Designing a nanobody against a Nonomuraea GPP34 family phosphoprotein

The target, a GPP34 family phosphoprotein from Nonomuraea, has this sequence: MPLAATRCFLNRSSTNSYSERADFNVLADDFFFVSWDATGSGKPRLHAPGVALGLAGALIAELVLEQRIAVEGVRLRVVDGRRVQDELAGKVLTEIGNSPQHTDVRTWLAYLAQRSVTEVTGRLMANGLLERESPRLLKRKQFRYFSTDFSRAMWPSARLRLALVKWQPLTPYDMALAALAEACDLTDIVVEDPADRRGAHQYLTTVLAAMPQPLSDLGRQVGAAVGDAVLTYRT

The binder begins as this nanobody: QVQLVESGGGLVQAGGSLRLSCAASGFTSSARITYWYRQAPGKEREWVAAILWESGSTEYADSVKGRFTISRDNAKNTVYLQMNSLKPEDTAVYYCYVLNGNDYWGQGTQVTVSA

In silico complex, binder last:
């Protein structure tokens, strides 16, 4: 049974908190703030291709959490075409539904990664949560992005850190966020104190193995895609 | 089918001890985490302790460190919570919660610590 609908115990509780979180707490936006140093340097915390793939993974993971898409091993399919609140994930759902011949998760990740940074940062800027600063050097292609709300930008990392260090239960949403962070090699950045890292990794490894199978499979596919992108683009 | 059966709750005087058990059946994977939660009347559920089934590694809430011990018995497929030096503020319904593909909750067992 999927965790998102009957799963009020840990995540998305049976209260009205779903509607209050939807404007600021969508998975792709939270992963952006984990993966981008928007309160400091304005730069990504890993290679830009890795951030793009992680954001692509977050859009698909949102659809898994909303029980719109099933992921099994290396394949995905639409199981429910109903609209979702996250408009960027909704666009992805429509595209997958219109392309049923394309079931490979890695192919979808690579396709979505071509636009994921632009679309997520564009939404964050339109909502007044992010500002863009152009580089002064004409040869640089990478914009810097700065948060307008320190607490909002730091909250996803702080929440993950507490759970991983203290071994607190993760909601399905935070399991997905943690899986994406691990897939993108961000866990040591989230767990800032080196003394906490061994226990946090031990816990996270078990969480990733024990979490719902569609999230686990998606996390593996994101990790594989990120790993390949790092090796390929270093030339 | 997965079943969780909690036992061991009861009434005890402050300073006393109790041992809670969470007997599990129907799980097929060793990739599992067992947590103990508690909920006092009028309060939210509070995480107490966790054990990683495969390694046996454990972690505790600050409020119970040094007094509570979580452990497992692989042969009986059971997780225990040994509660020593009990205080009136430990009074709650204690829940076994297992993450193993899905999440599973026990029925709860009442622990009452009298002054």
């Amino acid at each position: 049974m999927p965790l998102a609908a009957t799963r009020c115990f840990l995540n998305r509780s049976s209260t009205n908190s779903y509607s209050e979180r939807a404007d600021f707490n969508v998975l792709a936006d939270d992963f952006f703030f984990v993966s981008w140093d928007a309160t400091g340097s304005g730069k990504p915390r890993l290679h830009a291709p890795g951030v793009a793939l992680g954001l692509a993974g977050a859009l698909i993971a949102e659809l898994v959490l909303e029980q719109r898409i099933a992921v099994e091993g290396v394949r995905l399919r639409v199981v429910d075409g109903r609209r979702v609140q996250d408009e960027l994930a909704g666009k992805v759902l429509t595209e997958i539904g219109n392309s049923p011949q394309h079931t490979d998760v890695r192919t979808w990740l690579a396709y979505l990664a071509q636009r994921s940074v632009t679309e997520v940062t564009g939404r964050l800027m339109a909502n007044g949560l992010l500002e863009r600063e152009s580089p002064r050097l004409l040869k640089r292609k990478q914009f810097r992005y700065f948060s307008t709300d320190f607490s909002r930008a730091m909250w996803p990392s702080a929440r993950l850190r507490l759970a991983l260090v203290k071994w607190q239960p993760l909601t399905p949403y935070d399991m997905a966020l943690a899986a994406l962070a691990e897939a993108c090699d961000l866990t040591d950045i989230v767990v800032e104190d080196p003394a906490d890292r061994r226990g946090a990794h031990q816990y996270l490894t078990t969480v990733l193995a024990a979490m719902p199978q569609p999230l686990s499979d998606l996390g593996r596919q994101v990790g594989a895609a990120v790993g390949d992108a790092v090796l390929t683009y270093r030339t | 089918q997965v079943q969780l059966v909690e036992s061991g709750g009861g009434l005890v005087q402050a300073g006393g001890s109790l041992r809670l058990s969470c007997a599990a059946s129907g799980f097929t994977s060793s990739a599992r985490i067992t947590y103990w939660y508690r909920q006092a009347p009028g309060k939210e559920r509070e995480w107490v302790a966790a054990i990683l089934w495969e390694s046996g590694s454990t972690e505790y809430a600050d409020s119970v460190k040094g007094r509570f011990t979580i452990s497992r018995d692989n042969a009986k497929n059971t997780v225990y919570l040994q509660m020593n030096s009990l205080k009136p503020e430990d009074t709650a319904v204690y829940y076994c919660y297992v993450l193993n593909g899905n999440d599973y909750w026990g029925q709860g067992t009442q622990v009452t610590v009298s002054a």

The site combines a target loop, W167 to L170, with helical residues that include V165, K166, M175 and a stretch from R198 to A210. It offers aromatic rings and aliphatic side chains with polar groups among them. Numbering is sequential along each chain and follows no antibody scheme. All the structures and binding outcomes here come from computation, and none has been measured. Each round mutates the working design, the best binder so far.

1. What happens when the binder takes A50S in CDR2 and L99W in CDR3? The modelled interface improves, and both mutations enter the working design. L99 lay against the target's M175 and A210, and the larger tryptophan also reaches V207 and M211, while position 50 only grazes target W167 before and after. The binder shifts, bringing its Y97 onto target F9 and losing framework contacts with target P169. Fuller coverage of a hydrophobic patch is the likely benefit, though the two mutations are not tested apart.

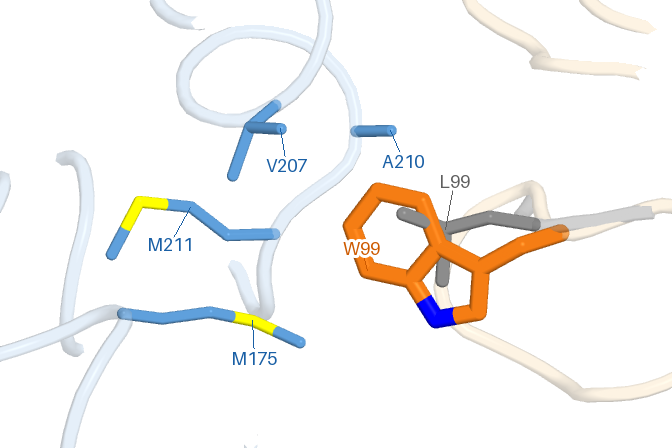
L99W beside target M175, V207, A210 and M211, with the old side chain gray, the new one orange and target residues blue. Each close-up shows one of several predicted models, with close polar atoms joined by dashes; the text counts only contacts that most of the models share.

2. And if L52V in CDR2 is paired with W99L? The modelled interface deteriorates sharply, and no reliable binding arrangement is predicted. L52 had nestled among the target's W167, Q202, Y203 and T206. Valine is shorter and may not span them, while leucine at 99 presumably gives up the reach of the tryptophan.

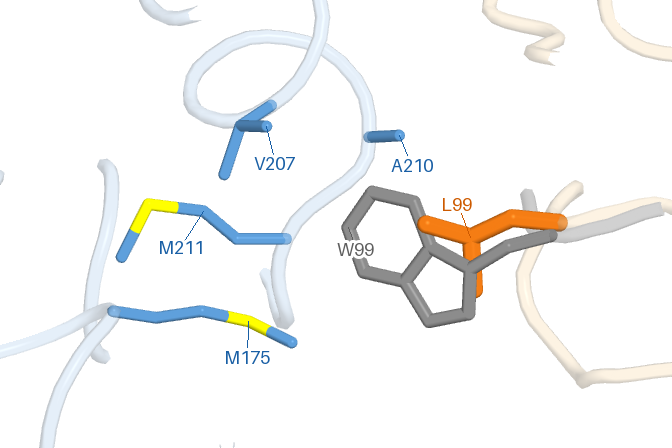
W99L laid onto the working design's pose, with target M175, V207, A210 and M211.

3. How does the binder fare with L52D and, in CDR3, G101L? There is a large deterioration in the modelled interface, leaving the binder's placement uncertain. Aspartate would put a charge against the rings of target W167 and Y203, where shedding water is probably costly. G101 only brushed target A210, but leucine there could crowd the site or restrict the loop.

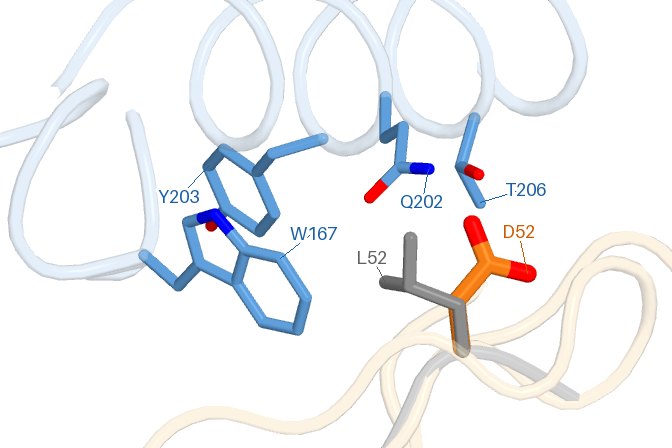
L52D superimposed on the working design's pose, among target W167, Q202, Y203 and T206.

4. What comes of I33M in CDR1 together with W99I? The modelled interface deteriorates badly, with no dependable pose to inspect. I33 had rested on the target's Y203 and T206, and W99 on the patch around target M175 and V207. Both replacements are hydrophobic, which suggests that size and shape matter too, at one position or both.

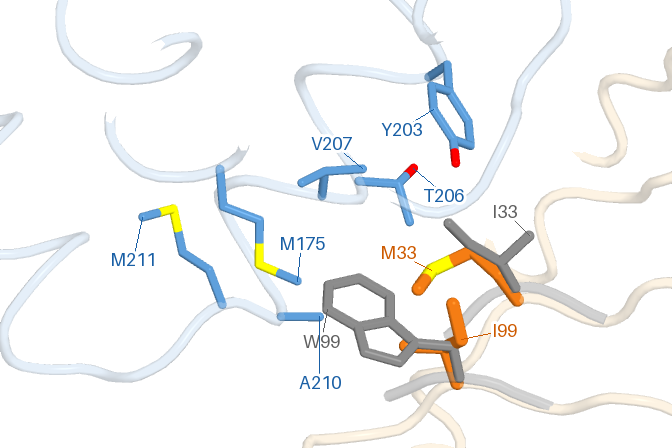
W99I and I33M laid onto the working design's pose, with target M175, Y203, T206, V207, A210 and M211.

5. Suppose both mutations fall in CDR1, as R32L and Y35Q: what follows? The modelled interface deteriorates greatly, and the binder cannot be placed with confidence. R32 hardly met target T206, whereas Y35 lay against target P169 and hydrogen-bonded to target Y203. Aromatic rings pack well on proline, so losing the tyrosine is the likelier cause.

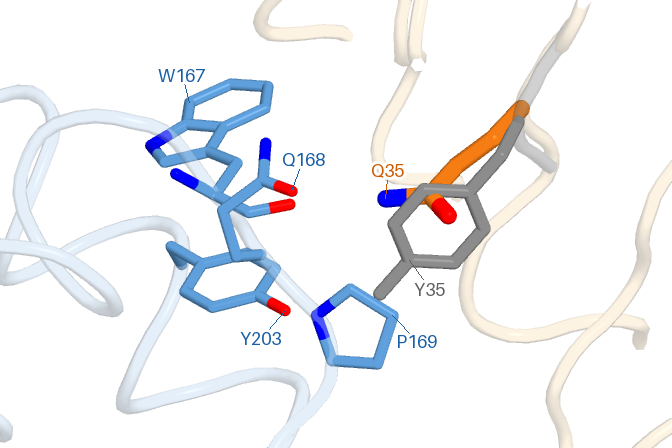
Y35Q superimposed on the working design's pose, near target W167, Q168, P169 and Y203.

6. What about A31K in CDR1 with L52H? A steep deterioration of the modelled interface follows, with no trustworthy pose. The small A31 sat against the target's A209 and A210, which offer lysine no opposite charge. Histidine is more polar and rigid than leucine and may fit poorly beside target W167 and Y203.

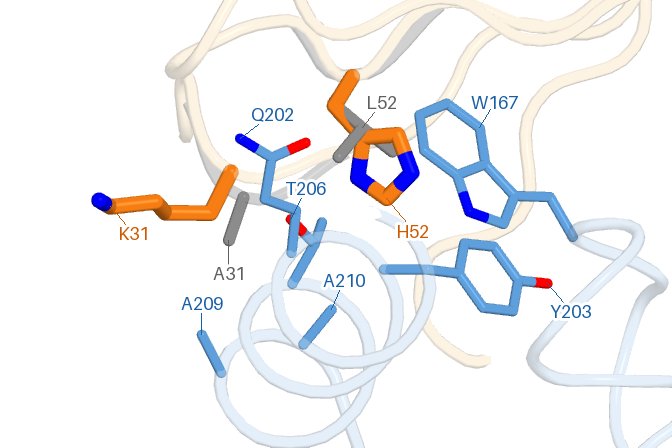
L52H and A31K laid onto the working design's pose, with target W167, Q202, Y203, T206, A209 and A210.

7. Where do S57L and E59R, both in CDR2, take the design? The modelled interface improves greatly, and the working design keeps both. L57 trades the serine's hydrogen bond to target Q202 for packing against Q202 and W167. E59 simply lay on target W167, while arginine also lies along target K166 and hydrogen-bonds to the backbone of V165 and K166. As the pose adjusts, binder Y35 moves its hydrogen bond from target Y203 to the W167 backbone, binder Y97 moves from target F9 to P169, and binder D62 loses a salt bridge to target K166. Better burial of W167 and the new backbone bonds may both contribute.

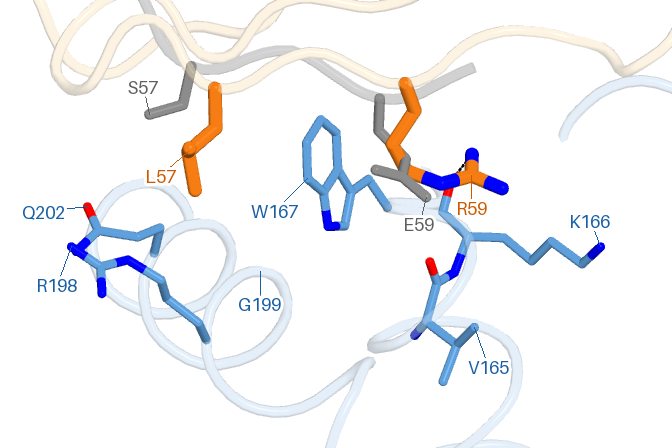
E59R and S57L with target V165, K166, W167, R198, G199 and Q202.

8. What if R59E and W99L restore two starting residues? The modelled interface deteriorates markedly. Glutamate still touches target W167 but cannot donate arginine's hydrogen bonds to the target backbone. W99 had come to cover target P169, L170, M175 and V207, whereas leucine reaches just M175 and A210. The pose shifts and some starting contacts return, apparently too little to compensate.

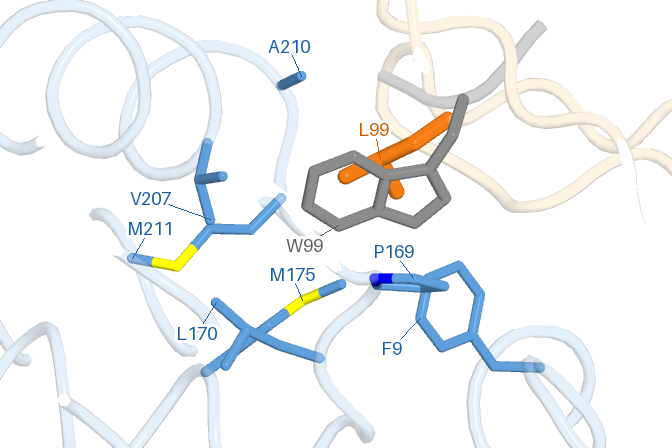
W99L with target F9, P169, L170, M175, V207, A210 and M211.

9. Do L52M and R59Y make a difference? The modelled interface deteriorates by a wide margin. Methionine keeps leucine's contacts with target W167, Q202 and Y203. Tyrosine stays against target K166 and W167 and hydrogen-bonds to K166, but arginine's backbone bonds are gone, and the shifted binder's A31 leaves target A209. Those losses may matter, although such similar contacts do not fully explain so large a drop.

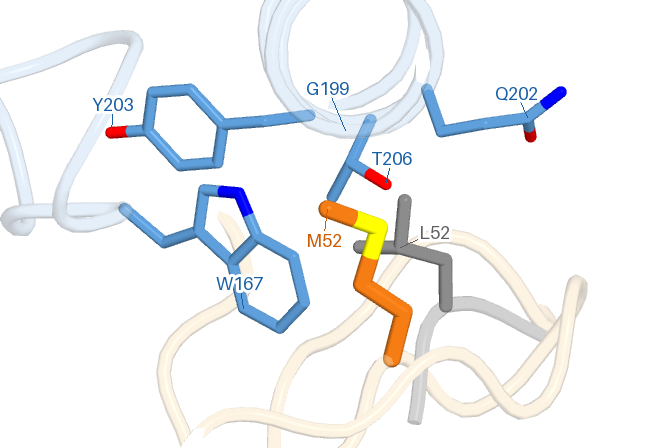
L52M among target W167, G199, Q202, Y203 and T206.

10. How about R32N in CDR1 and Y97K in CDR3? Here the modelled interface deteriorates severely, and no convincing pose emerges. R32 was marginal to the site, skimming target T206, while Y97 leaned on target P169. A flexible, charged lysine is probably a poor substitute for a flat ring against that proline.

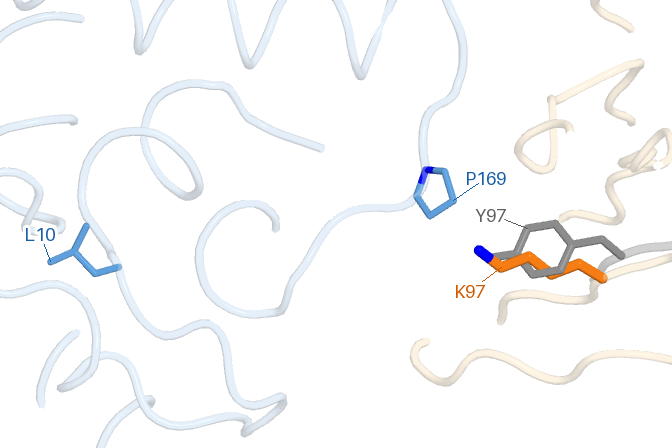
Y97K with target L10 and P169.

11. What do R59E and W99K do together? They make the modelled interface deteriorate drastically, leaving the binding geometry unresolved. Lysine would bring a charge into the nonpolar patch of target P169, L170, M175 and V207 that tryptophan covered. Glutamate would also forfeit arginine's bonds to the target backbone, so either mutation could be responsible.

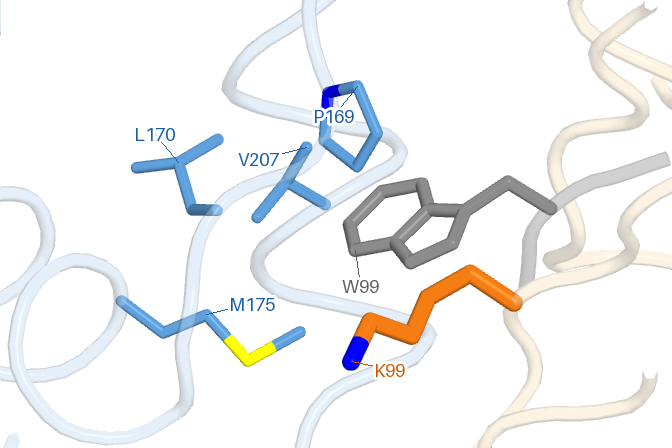
W99K with target P169, L170, M175 and V207.

12. What is the effect of two glycines, A31G and R59G? The modelled interface deteriorates substantially. In a shifted pose, G31 no longer rests on target A209 and only skims A210. G59 scarcely reaches target W167 and makes none of arginine's bonds to V165 and K166. The missing side chains plausibly explain the result, perhaps along with a more flexible backbone.

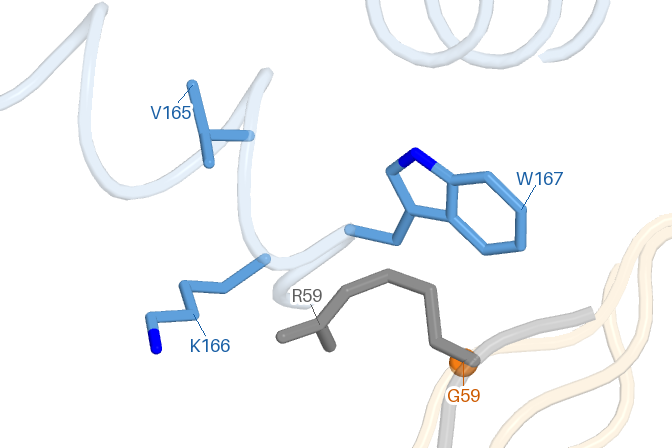
R59G with target V165, K166 and W167.

13. And what of I33V with R59Q? The modelled interface improves, and both pass into the working design. Valine keeps isoleucine's contact with target Y203 but lets go of T206. Glutamine retains the hydrogen bond to the target's V165 backbone and the packing on W167, while giving up K166. Binder W99 now also reaches target Y203. The contacts do not clearly account for the gain, but they suggest that position 59 can do without a positive charge.

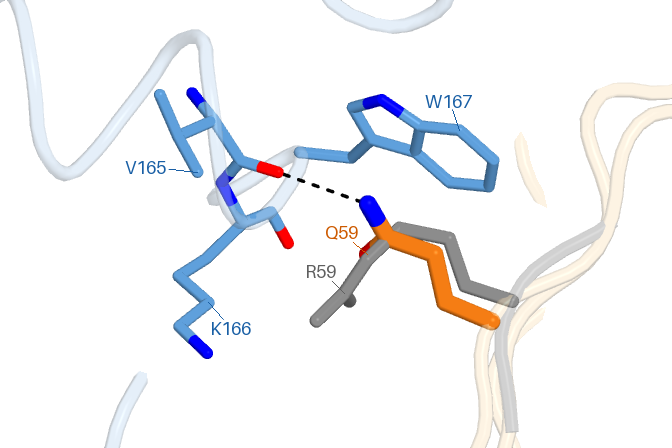
R59Q with target V165, K166 and W167.

14. How does the design respond to L52R and Y97M? Its modelled interface deteriorates heavily, and the prediction settles on no credible pose. Arginine would push a long, charged side chain into the space leucine filled beside target W167, Q202 and Y203. Methionine removes the ring that lay on target P169. Either change could disrupt the fit.

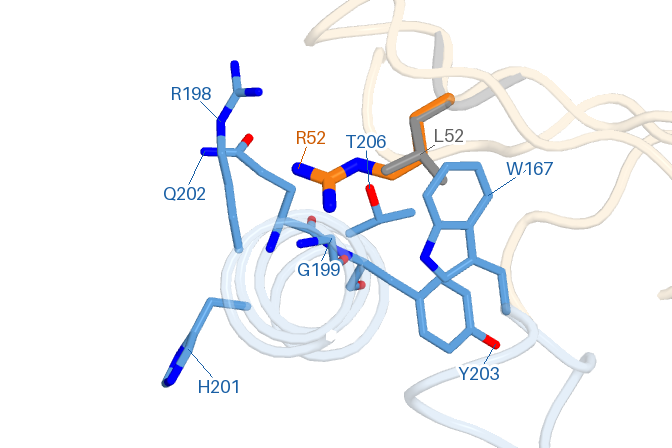
L52R laid onto the working design's pose, with target W167, R198, G199, H201, Q202, Y203 and T206.

15. What results from L57S and W99F? The modelled interface deteriorates, and the pose moves. Serine still touches target W167 and replaces leucine's packing on Q202 with a hydrogen bond. Phenylalanine holds target P169 and L170 but loses M175, Y203 and V207. Its smaller ring seems unable to bridge the loop and helices as tryptophan does, though serine may share the blame.

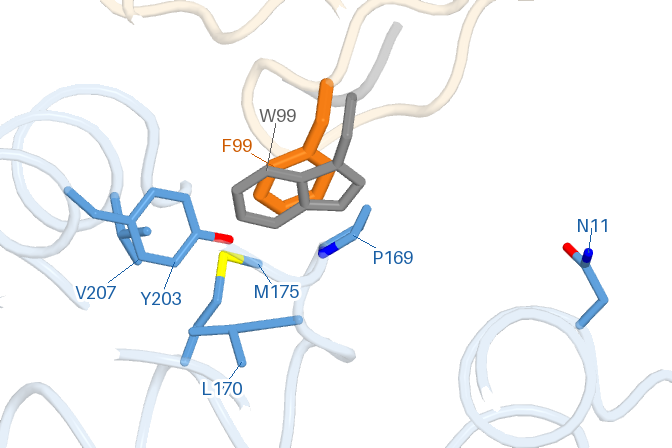
W99F with target N11, P169, L170, M175, Y203 and V207.

16. What if L57S comes with Q59E instead? The deterioration in the modelled interface is large. Serine again swaps packing on target Q202 for a hydrogen bond. Glutamate, nearly the same shape as glutamine, stays on target W167 but loses the bond to the V165 backbone. This points to the value of a hydrogen-bond donor at 59, without separating it from the change at 57.

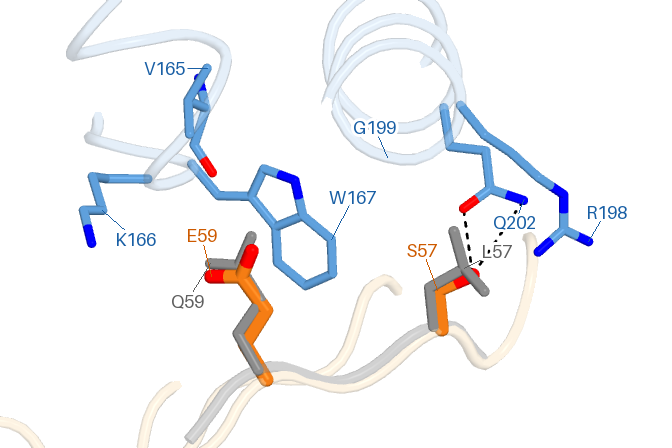
L57S and Q59E with target V165, K166, W167, R198, G199 and Q202.

The best design overall is the one from round 13, carrying I33V, A50S, S57L, E59Q and L99W relative to the start. Its modelled interface is greatly improved over the starting one and is predicted with confidence.

Its sequence is: QVQLVESGGGLVQAGGSLRLSCAASGFTSSARVTYWYRQAPGKEREWVASILWESGLTQYADSVKGRFTISRDNAKNTVYLQMNSLKPEDTAVYYCYVWNGNDYWGQGTQVTVSA

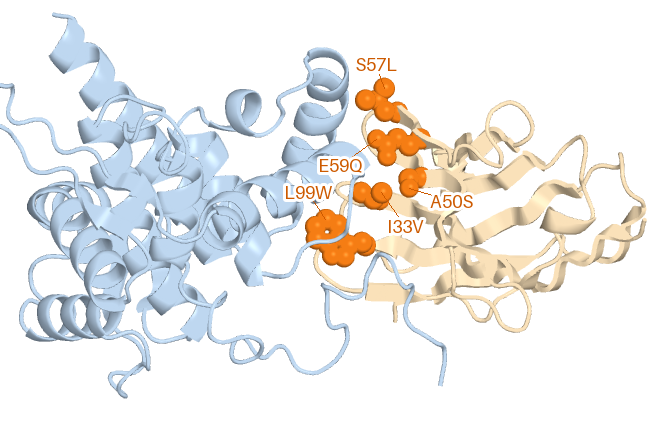
The whole final complex, with the target pale blue, the binder pale orange and side chains that differ from the start shown as orange spheres.

So what does this target want from a binder? Mutations always come in pairs here, so each preference is an inference. The predictions favor tryptophan at binder position 99, broad enough to span target P169, L170, M175, Y203 and V207. They favor surrounding target W167 with leucines at 52 and 57, alongside the small S50, and with a side chain at 59 that can donate a hydrogen bond to the target's V165 backbone, as glutamine and arginine do. Tyrosines at 35 and 97 suit target P169, while the compact, nonpolar A31 and V33 suit the target helix bearing Y203, T206 and A209. The predictions argue against smaller or charged residues at 99, against glutamate, glycine or tyrosine at 59, and against returning to serine at 57. They also disfavor losing the ring at 35 or 97, or replacing L52, even with valine or methionine.